Researcher: The target is a C-type lectin domain-containing protein from Percomorphaceae.

Target sequence: DFSFHCFTVKRTGLTWNEAQHNCRHLEHGSHLADLKTLEDQVFVSSHLLNHNNLLLLWTGLNDQKEEGQPRWSDGSSYNLTNTLMTLLPANQTDCFALQRNVTGPGYFLTPFFCSIPLPFICQYQSK

Starting antibody Fv: VH: EVQLVESGGGLVQPGGSLRLSCAASEINFDLTFMRWVRQAPGKGLEWVSDIAVDGITHYADSVKGRFSISRDNSKNTMYLQMSDLRAEDTAVYYCARLGLSPRLQKEVWGQGTTVTVSS VL: DIQMTQSPASLSASVGDRVTISCQASQDIINQLNWYQHKPGRAPKLLIFDASKLHTGVPSRFSGSGSGTHFTLTISSLQPEDIATYYCLQTYRPLPTFGGGTKVEIK

Co-folded model of the target and the binder:
Amino acid sequence: DFSFHCFTVKRTGLTWNEAQHNCRHLEHGSHLADLKTLEDQVFVSSHLLNHNNLLLLWTGLNDQKEEGQPRWSDGSSYNLTNTLMTLLPANQTDCFALQRNVTGPGYFLTPFFCSIPLPFICQYQSK
Amino acid sequence: EVQLVESGGGLVQPGGSLRLSCAASEINFDLTFMRWVRQAPGKGLEWVSDIAVDGITHYADSVKGRFSISRDNSKNTMYLQMSDLRAEDTAVYYCARLGLSPRLQKEVWGQGTTVTVSS
Amino acid sequence: DIQMTQSPASLSASVGDRVTISCQASQDIINQLNWYQHKPGRAPKLLIFDASKLHTGVPSRFSGSGSGTHFTLTISSLQPEDIATYYCLQTYRPLPTFGGGTKVEIK
């Protein structure tokens, strides 16, 4: 495990729901990382590239409440103008992970079945 | 189109060792999540072990410390190294590759290989 | 560990009957439950994932429902090829666990 800024990477493989539960029990207001802006996505991606070899990490983005309508941990909608997502949401319930780009730089947001155990990234509220 | 073939089963004495193999026909093994499941005679299905995309492993309590799952992506093959085998390990062992999303991969199972632990 | 209890242990039904199989989890697993079909001498086959989602290639007569701790698999019109044992599997925790199975036979 390692931390940077208000994020903590957990190497334990957990399902999306168990990962969210884990994040929320670390600190008040903590949750799976909500990478709402391109700046957040680039910032997190650059630190991940420098500090680990993980291929996939859960984020807070999921469409479990309303299939095809992905929302972050706090319920806010996904902004479709985000350039780092490689796939549109499927018509089945998905959770979204950062997937390492093996042919180039960075990570993409990519949908996976929520029951797949993966490493994950938690976000703290900064005070 | 994707096929999984288990091999390495056989008759082994208690306390012995055996390595099972699960060969996949797909070209890109790097982004796979693999599972072993077994069925003892007269019993239901029992999960044995998983190896995740990033190589993190999990084991059922009944095999932890005795079994080791691994994979060799260059050979598109997953292994289950079984040590200190006991009569209750007698089963048909199935390998599976889990689907990661509906758009990426579907779940595929092998036909099974039989392990018999007997004096 | 999360314990999964299936009922009934076995059932017999006629071709064309509606068949319902239950699975009960020892704790809330939300919708993280799969259904498998297993025929003797064959590999297990995923039918339903995430409680209600039909796996690719599975006939539409199979459906799943439920959330929390109680789940059902329904075969709307039983066919001769549906003779098998059916298992639920919880996938909420990394140590997944199978139910005990339900054997389905034709009268």
């Amino acid at each position: 495990d390692f931390s940077f800024h208000c994020f903590t990477v957990k190497r334990t493989g957990l399902t999306w729901n168990e990962a969210q539960h884990n994040c929320r029990h670390l600190e008040h207001g903590s949750h799976l990382a909500d990478l709402k802006t391109l700046e957040d996505q680039v910032f997190v991606s650059s630190h991940l590239l420098n500090h680990n070899n993980l291929l996939l990490l859960w984020t807070g983005l999921n469409d479990q409440k309303e299939e095809g309508q992905p929302r972050w941990s706090d319920g806010s909608s996904y902004n479709l103008t985000n350039t780092l997502m490689t796939l549109l949401p499927a018509n089945q319930t998905d959770c979204f992970a950062l997937q390492r780009n093996v042919t180039g730089p960075g990570y993409f947001l990519t949908p996976f079945f929520c029951s797949i155990p993966l490493p994950f990234i938690c976000q703290y509220q900064s005070k | 189109e994707v096929q999984l073939v288990e091999s390495g089963g056989g008759l082994v004495q208690p306390g012995g060792s055996l390595r099972l193999s699960c060969a996949a026909s797909e070209i890109n093994f790097d982004l796979t999540f693999m599972r072993w499941v077994r069925q003892a005679p007269g019993k239901g299905l029992e999960w044995v072990s998983d190896i995740a995309v990033d190589g993190i492993t999990h084991y059922a309590d009944s095999v932890k410390g005795r079994f080791s799952i691994s994979r060799d992506n260059s050979k598109n093959t997953m292994y289950l190294q079984m040590s200190d085998l006991r009569a209750e390990d007698t089963a048909v062992y199935y390998c599976a590759r889990l689907g990661l999303s509906p758009r990426l991969q579907k779940e595929v199972w092998g036909q099974g290989t039989t392990v018999t632990v007997s004096s | 560990d999360i314990q999964m209890t299936q009922s009934p242990a076995s059932l017999s039904a006629s071709v064309g009957d509606r068949v319902t199989i239950s699975c009960q989890a020892s704790q809330d697993i939300i919708n993280q439950l799969n259904w498998y079909q297993h025929k003797p001498g064959r590999a297990p086959k995923l039918l339903i994932f995430d409680a209600s989602k039909l796996h690719t290639g599975v006939p539409s007569r199979f459906s799943g429902s439920g959330s929390g701790t109680h789940f059902t698999l329904t075969i709307s019109s039983l066919q001769p090829e549906d003779i098998a044992t059916y298992y639920c599997l919880q996938t909420y925790r990394p140590l997944p666990t199978f139910g005990g199975g339900t054997k389905v036979e034709i009268k």

Modeller: The structures and binding effects here are all model predictions, so experiments might show something different.

Researcher: Numbering each chain sequentially, what does heavy-chain L104Y do?

Modeller: It is expected to hurt badly. This CDR-H3 leucine has no consistent contact with the target, yet with tyrosine the antibody cannot be placed reliably. Contacts don't explain that, though the larger ring may disturb the loop. The starting design remains the running best.

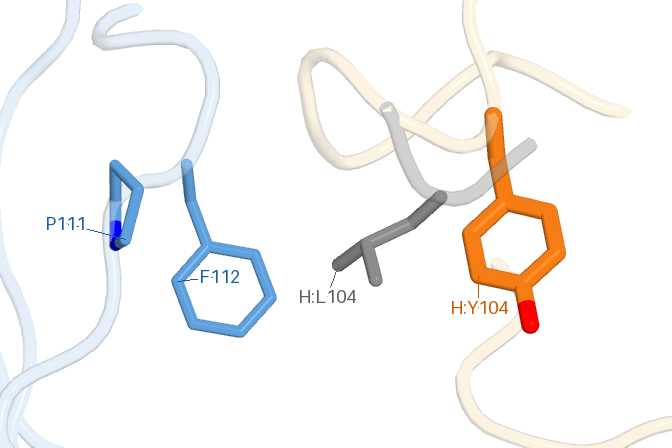
Heavy-chain L104Y near target Pro111 and Phe112, with the old side chain gray, the new one orange and target residues blue. The close-ups each come from a single predicted structure, whose polar contacts are dashed; only those that persist from model to model count as bonds in the text.

Researcher: What about heavy-chain I56A+G99Q+S101M+L104F?

Modeller: That variant ranks far worse and is dropped. Beforehand, heavy-chain Ser101 rests against target Phe112, while heavy-chain Ile56 and Gly99 only graze the surface. Afterwards there is no dependable binding arrangement. Enlarging several CDR-H3 residues may crowd the loop, but no single mutation can be blamed.

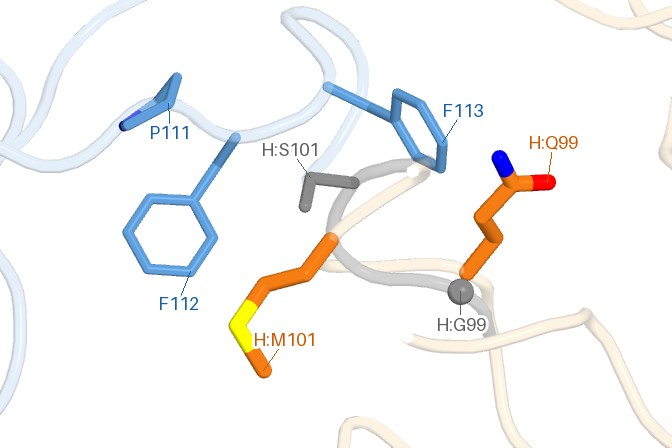
Heavy-chain S101M and G99Q, overlaid on the earlier pose, with target Pro111, Phe112 and Phe113.

Researcher: And heavy-chain D54Y+G99M+P102H with light-chain K53H?

Modeller: It comes out far behind in the prediction. In the running best, heavy-chain Asp54 lies against target Pro119, heavy-chain Pro102 meets target Gln92 and Phe113, and light-chain Lys53 hydrogen-bonds to target Thr93. The variant's placement is too uncertain to say which contacts survive.

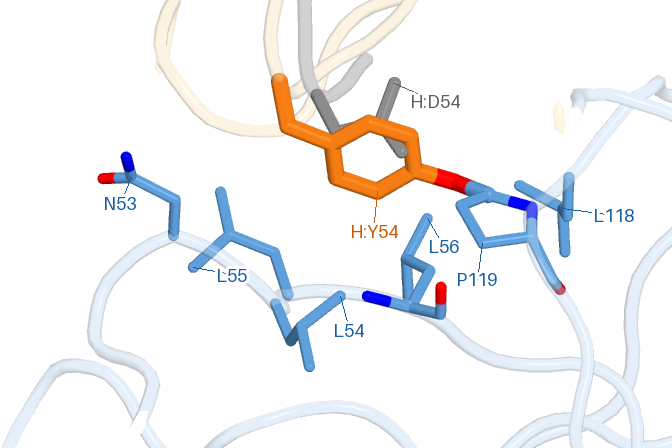
Heavy-chain D54Y with target Leu54, Leu55, Leu56 and Pro119.

Researcher: How does heavy-chain L100M fare?

Modeller: The modelled interaction gets stronger, making this the running best. Like leucine, methionine sits against target Phe112 and Ile116 and keeps the backbone-to-backbone hydrogen bond from CDR-H3 to target Phe113. Its flexible, unbranched side chain may fit this hydrophobic patch more comfortably. Elsewhere, heavy-chain Asp54 leaves target Pro119 for target Leu55, hydrogen-bonding to its backbone, and light-chain Arg93 settles against target Glu18.

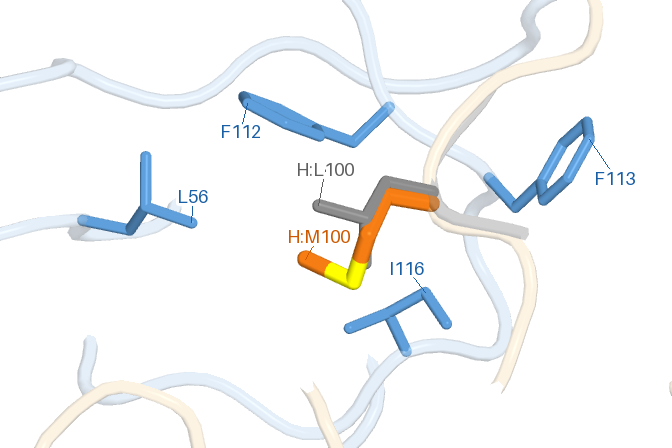
Heavy-chain L100M with target Leu56, Phe112, Phe113 and Ile116.

Researcher: What happens with heavy-chain F33N+D54L and light-chain F49V+K53R?

Modeller: The predicted effect is strongly negative, with no trustworthy pose. The mutations remove the heavy-chain Phe33 ring from target Pro117 and the light-chain Phe49 ring from target Phe113. Leucine also cannot reproduce the side-chain hydrogen bonding of heavy-chain Asp54. Any of these losses could contribute.

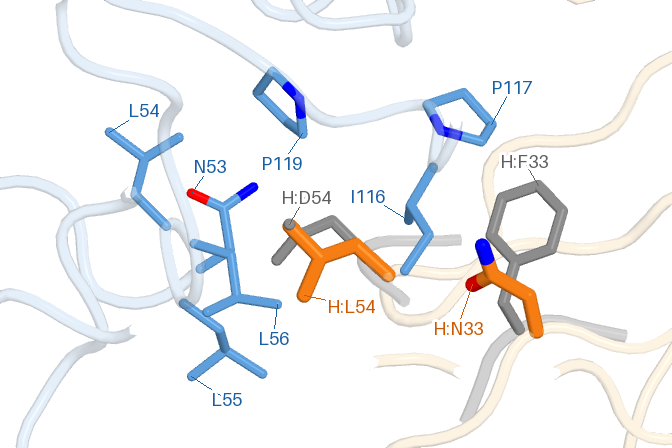
Heavy-chain D54L and F33N with target Leu54, Leu55, Ile116 and Pro117.

Researcher: What does heavy-chain I56V do?

Modeller: It ranks worse, so isoleucine stays. In CDR-H2, isoleucine reaches target Pro119, whereas the shorter valine only brushes target Arg11 and Gly13. Heavy-chain Asp54 shifts back to target Pro119 and loses its hydrogen bond to target Leu55, which also loses contact with heavy-chain Val53. The extra carbon seems to help seat the whole loop.

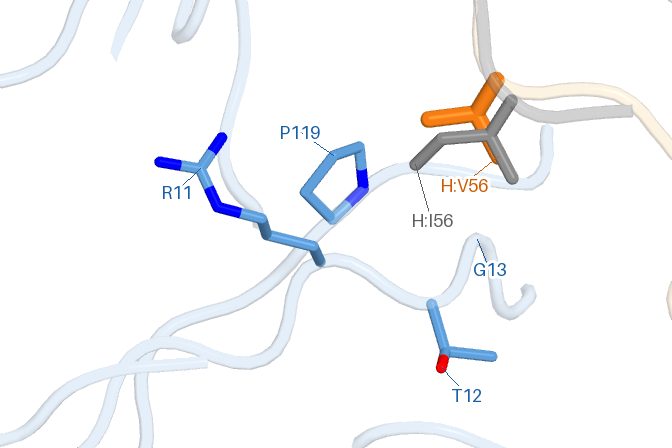
Heavy-chain I56V with target Arg11, Gly13 and Pro119.

Researcher: And light-chain R93S?

Modeller: This is expected to help, and it is carried forward. The CDR-L3 arginine forms a salt bridge with target Glu18, while serine scarcely reaches target Thr15 and Glu18. Heavy-chain Pro102 gains contact with target Pro111, and light-chain Gln32 loses its packing against target Ser115. These contacts don't clearly explain the gain; perhaps accommodating a long, flexible arginine costs more than its salt bridge returns.

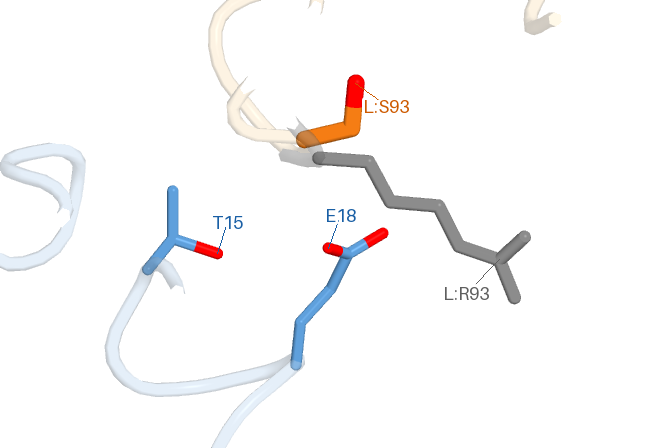
Light-chain R93S with target Thr15 and Glu18.

Researcher: How about heavy-chain F33K?

Modeller: It ranks far worse. The CDR-H1 phenylalanine covers target Ile116 and Pro117, and with lysine no convincing complex emerges. As a lone mutation, it shows that this position matters in the prediction, probably because a charged chain is a poor substitute for a flat ring on a nonpolar surface.

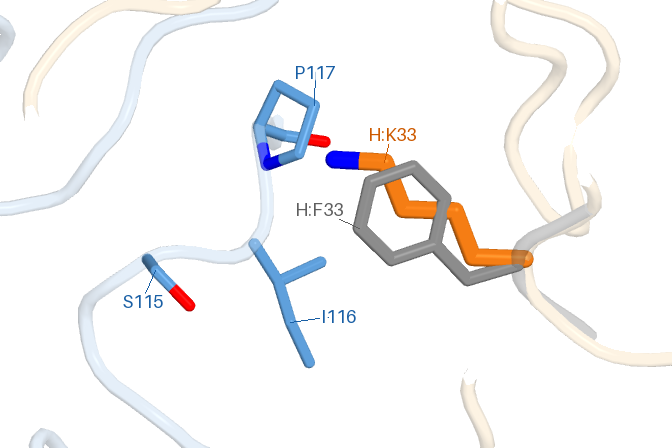
Heavy-chain F33K, overlaid on the earlier pose, with target Ser115, Ile116 and Pro117.

Researcher: What of heavy-chain L31W+S101G with light-chain D50G+S93A?

Modeller: Together they are expected to hurt greatly, and the pose becomes uncertain. Beforehand, heavy-chain Leu31 and Ser101 lean on target Leu56 and Phe112 respectively, while the light-chain pair make only glancing contact. Tryptophan may be too bulky there, but its effect isn't isolated.

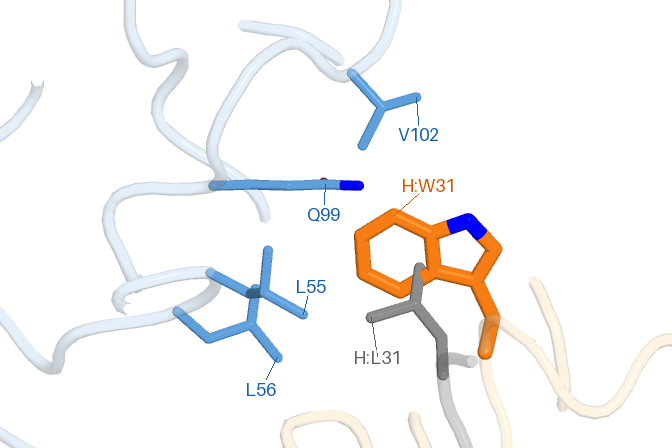
Heavy-chain L31W with target Leu55, Leu56, Gln99 and Val102.

Researcher: And heavy-chain F33S+I56M with light-chain I30D+F49L?

Modeller: This falls far behind in the prediction, without a reliable structure to inspect. In the running best, heavy-chain Ile56 meets target Gly13 and Pro119, light-chain Ile30 meets target Asn17, and light-chain Phe49 skims target Phe113. Losing the heavy-chain Phe33 ring is a plausible cause, given the lysine result, though the other mutations may contribute.

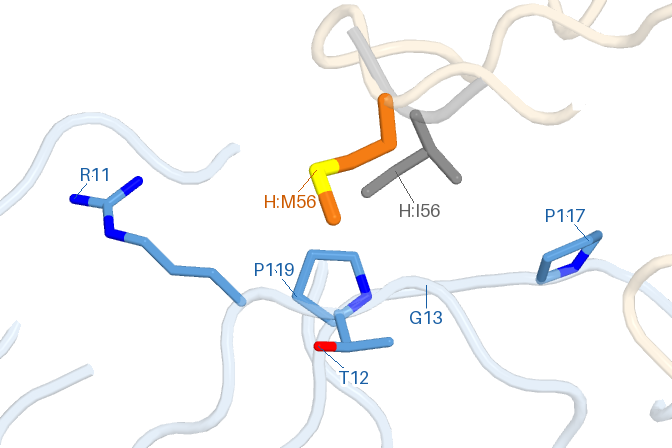
Heavy-chain I56M with target Arg11, Gly13, Pro117 and Pro119.

Researcher: What does light-chain Q32Y do?

Modeller: The modelled interaction gets much weaker. The CDR-L1 glutamine hydrogen-bonds to the backbone of target Ser115. Tyrosine instead bonds to target Asn17 and Gln64 and presses against target Asn17, Cys114 and Ser115. Meanwhile, light-chain Pro94 gains target Pro117, but heavy-chain Ile56 and Gln105 lose target Gly13 and Phe113 respectively. The ring may win local contacts by nudging the heavy chain out of position.

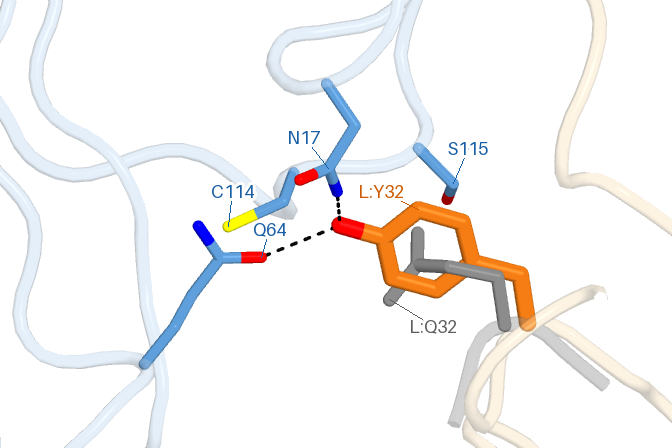
Light-chain Q32Y with target Asn17, Gln64, Cys114 and Ser115.

Researcher: How does heavy-chain A52N+V53I with light-chain K53N+P94A fare?

Modeller: It comes out ahead in the prediction and becomes the running best. Heavy-chain Asn52 hydrogen-bonds to the backbone of target Pro117, which alanine hardly reached, and heavy-chain Ile53 keeps valine's contacts with target Leu55 and Leu56. Light-chain Asn53 gives up lysine's salt bridge to target Glu67.

Light-chain Ala94 trades proline's contact with target Leu14 for target Pro117, and its backbone hydrogen-bonds to target Glu18, plausibly through the amide hydrogen that proline lacks. Light-chain Ser93 now bonds to that glutamate too. The new bonds may explain the gain, but no mutation earns the credit alone.

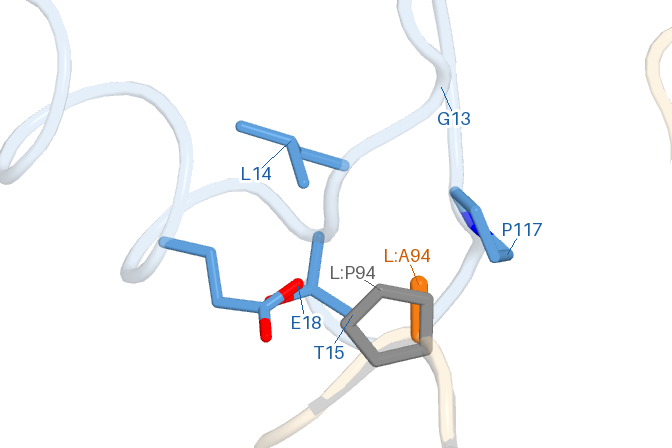
Light-chain P94A with target Leu14, Thr15, Glu18 and Pro117.

Researcher: What about heavy-chain I53G+S101G with light-chain I30D+F49L?

Modeller: It ranks about the same, so the running best stands. The heavy-chain glycines keep only faint contact around target Leu55 and Phe112, as does light-chain Asp30 with target Asn17. Light-chain Leu49, in the framework, still meets target Phe113. Heavy-chain Asn52 loses its hydrogen bond, but gains elsewhere may compensate: heavy-chain Leu31 and Pro102 reach target Leu55 and Pro111 respectively, and light-chain Gln32 bonds to target Ser115.

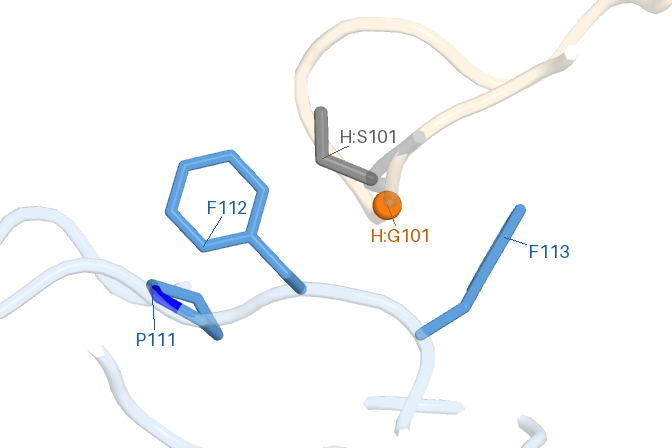
Heavy-chain S101G with target Pro111, Phe112 and Phe113.

Researcher: And heavy-chain D54Y+G99S with light-chain F49D+Y92S?

Modeller: The predicted effect is large and negative. Heavy-chain Tyr54 keeps aspartate's bonds to the backbone of target Leu55 and Leu56 and adds packing, while heavy-chain Ser99 stays peripheral. Light-chain Asp49 largely loses the ring's contact with target Gln92 and Phe113. Light-chain Ser92 retains the backbone bond to target Thr15 but no longer covers target Asn17. The heavy-chain Asn52 bond also disappears.

That bond and the light-chain Phe49 ring were both lost in the previous variant without net cost. Placing a charge beside target Phe113 or removing light-chain Tyr92 therefore seems a likelier cause, though neither is isolated.

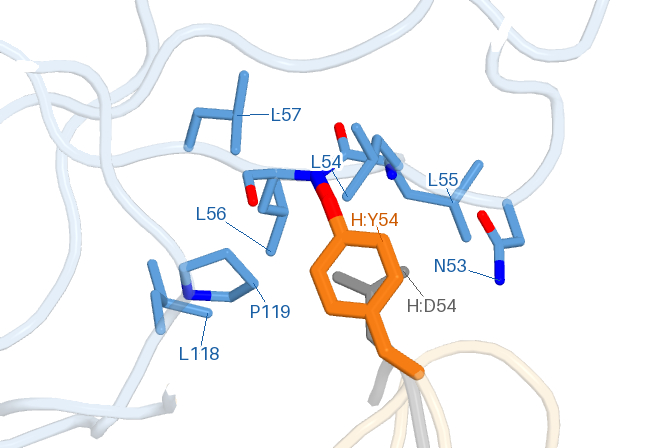
Heavy-chain D54Y with target Leu54, Leu55, Leu56 and Pro119.

Researcher: What does heavy-chain P102R do?

Modeller: The prediction is essentially unchanged, and proline stays. Proline rests against target Asp94 and Phe113. Arginine keeps the latter contact, lies along target Gln92 and Thr93, and hydrogen-bonds to that glutamine's backbone and side chain. The cost of immobilizing arginine may cancel those additions.

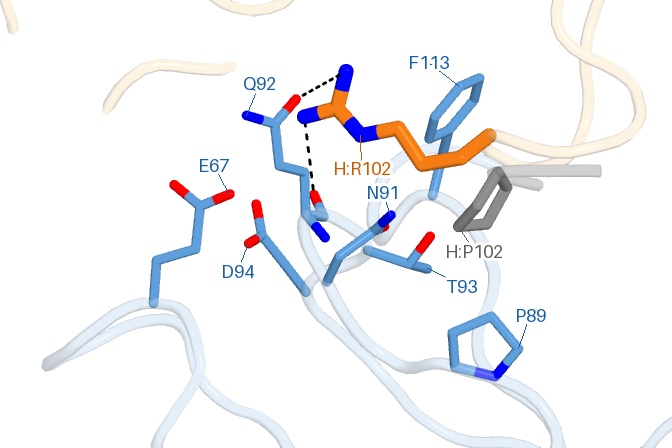
Heavy-chain P102R with target Gln92, Thr93, Asp94 and Phe113.

Researcher: Which design is best overall?

Modeller: The one carrying heavy-chain A52N+V53I+L100M and light-chain K53N+R93S+P94A. It ranks far better than the start, and its interface is confidently predicted.

Final sequence: VH: EVQLVESGGGLVQPGGSLRLSCAASEINFDLTFMRWVRQAPGKGLEWVSDINIDGITHYADSVKGRFSISRDNSKNTMYLQMSDLRAEDTAVYYCARLGMSPRLQKEVWGQGTTVTVSS VL: DIQMTQSPASLSASVGDRVTISCQASQDIINQLNWYQHKPGRAPKLLIFDASNLHTGVPSRFSGSGSGTHFTLTISSLQPEDIATYYCLQTYSALPTFGGGTKVEIK

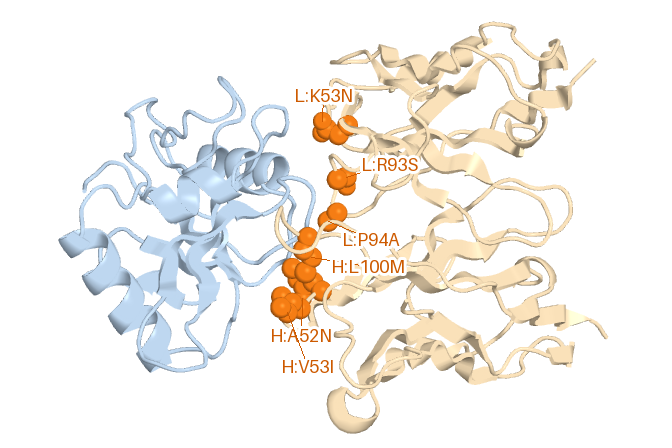
The whole final complex, with the target pale blue, the binder pale orange and side chains that differ from the start as orange spheres.

Researcher: What does this target want from a binder?

Modeller: The predictions favor nonpolar side chains along the target's Phe112 to Pro119 stretch. Heavy-chain Met100 covers target Phe112 and Ile116, the heavy-chain Phe33 ring covers target Ile116 and Pro117, and heavy-chain Ile56 reaches target Pro119.

Around that core, the favored design uses compact hydrogen-bonding residues: heavy-chain Asn52 and Asp54 toward the target backbone, and light-chain Ser93 and the Ala94 backbone toward target Glu18. It also keeps a hydrophobic residue at light-chain 49 beside target Phe113, and light-chain Tyr92 on target Asn17. Heavy-chain 102 tolerates arginine, and heavy-chain 53 and 101 tolerate glycine in at least one combination.

The predictions disfavor replacing heavy-chain Phe33 with a polar or charged residue, shortening heavy-chain Ile56, or putting tyrosine at heavy-chain 104 or light-chain 32. Extra contacts or a salt bridge do not by themselves mean stronger predicted binding.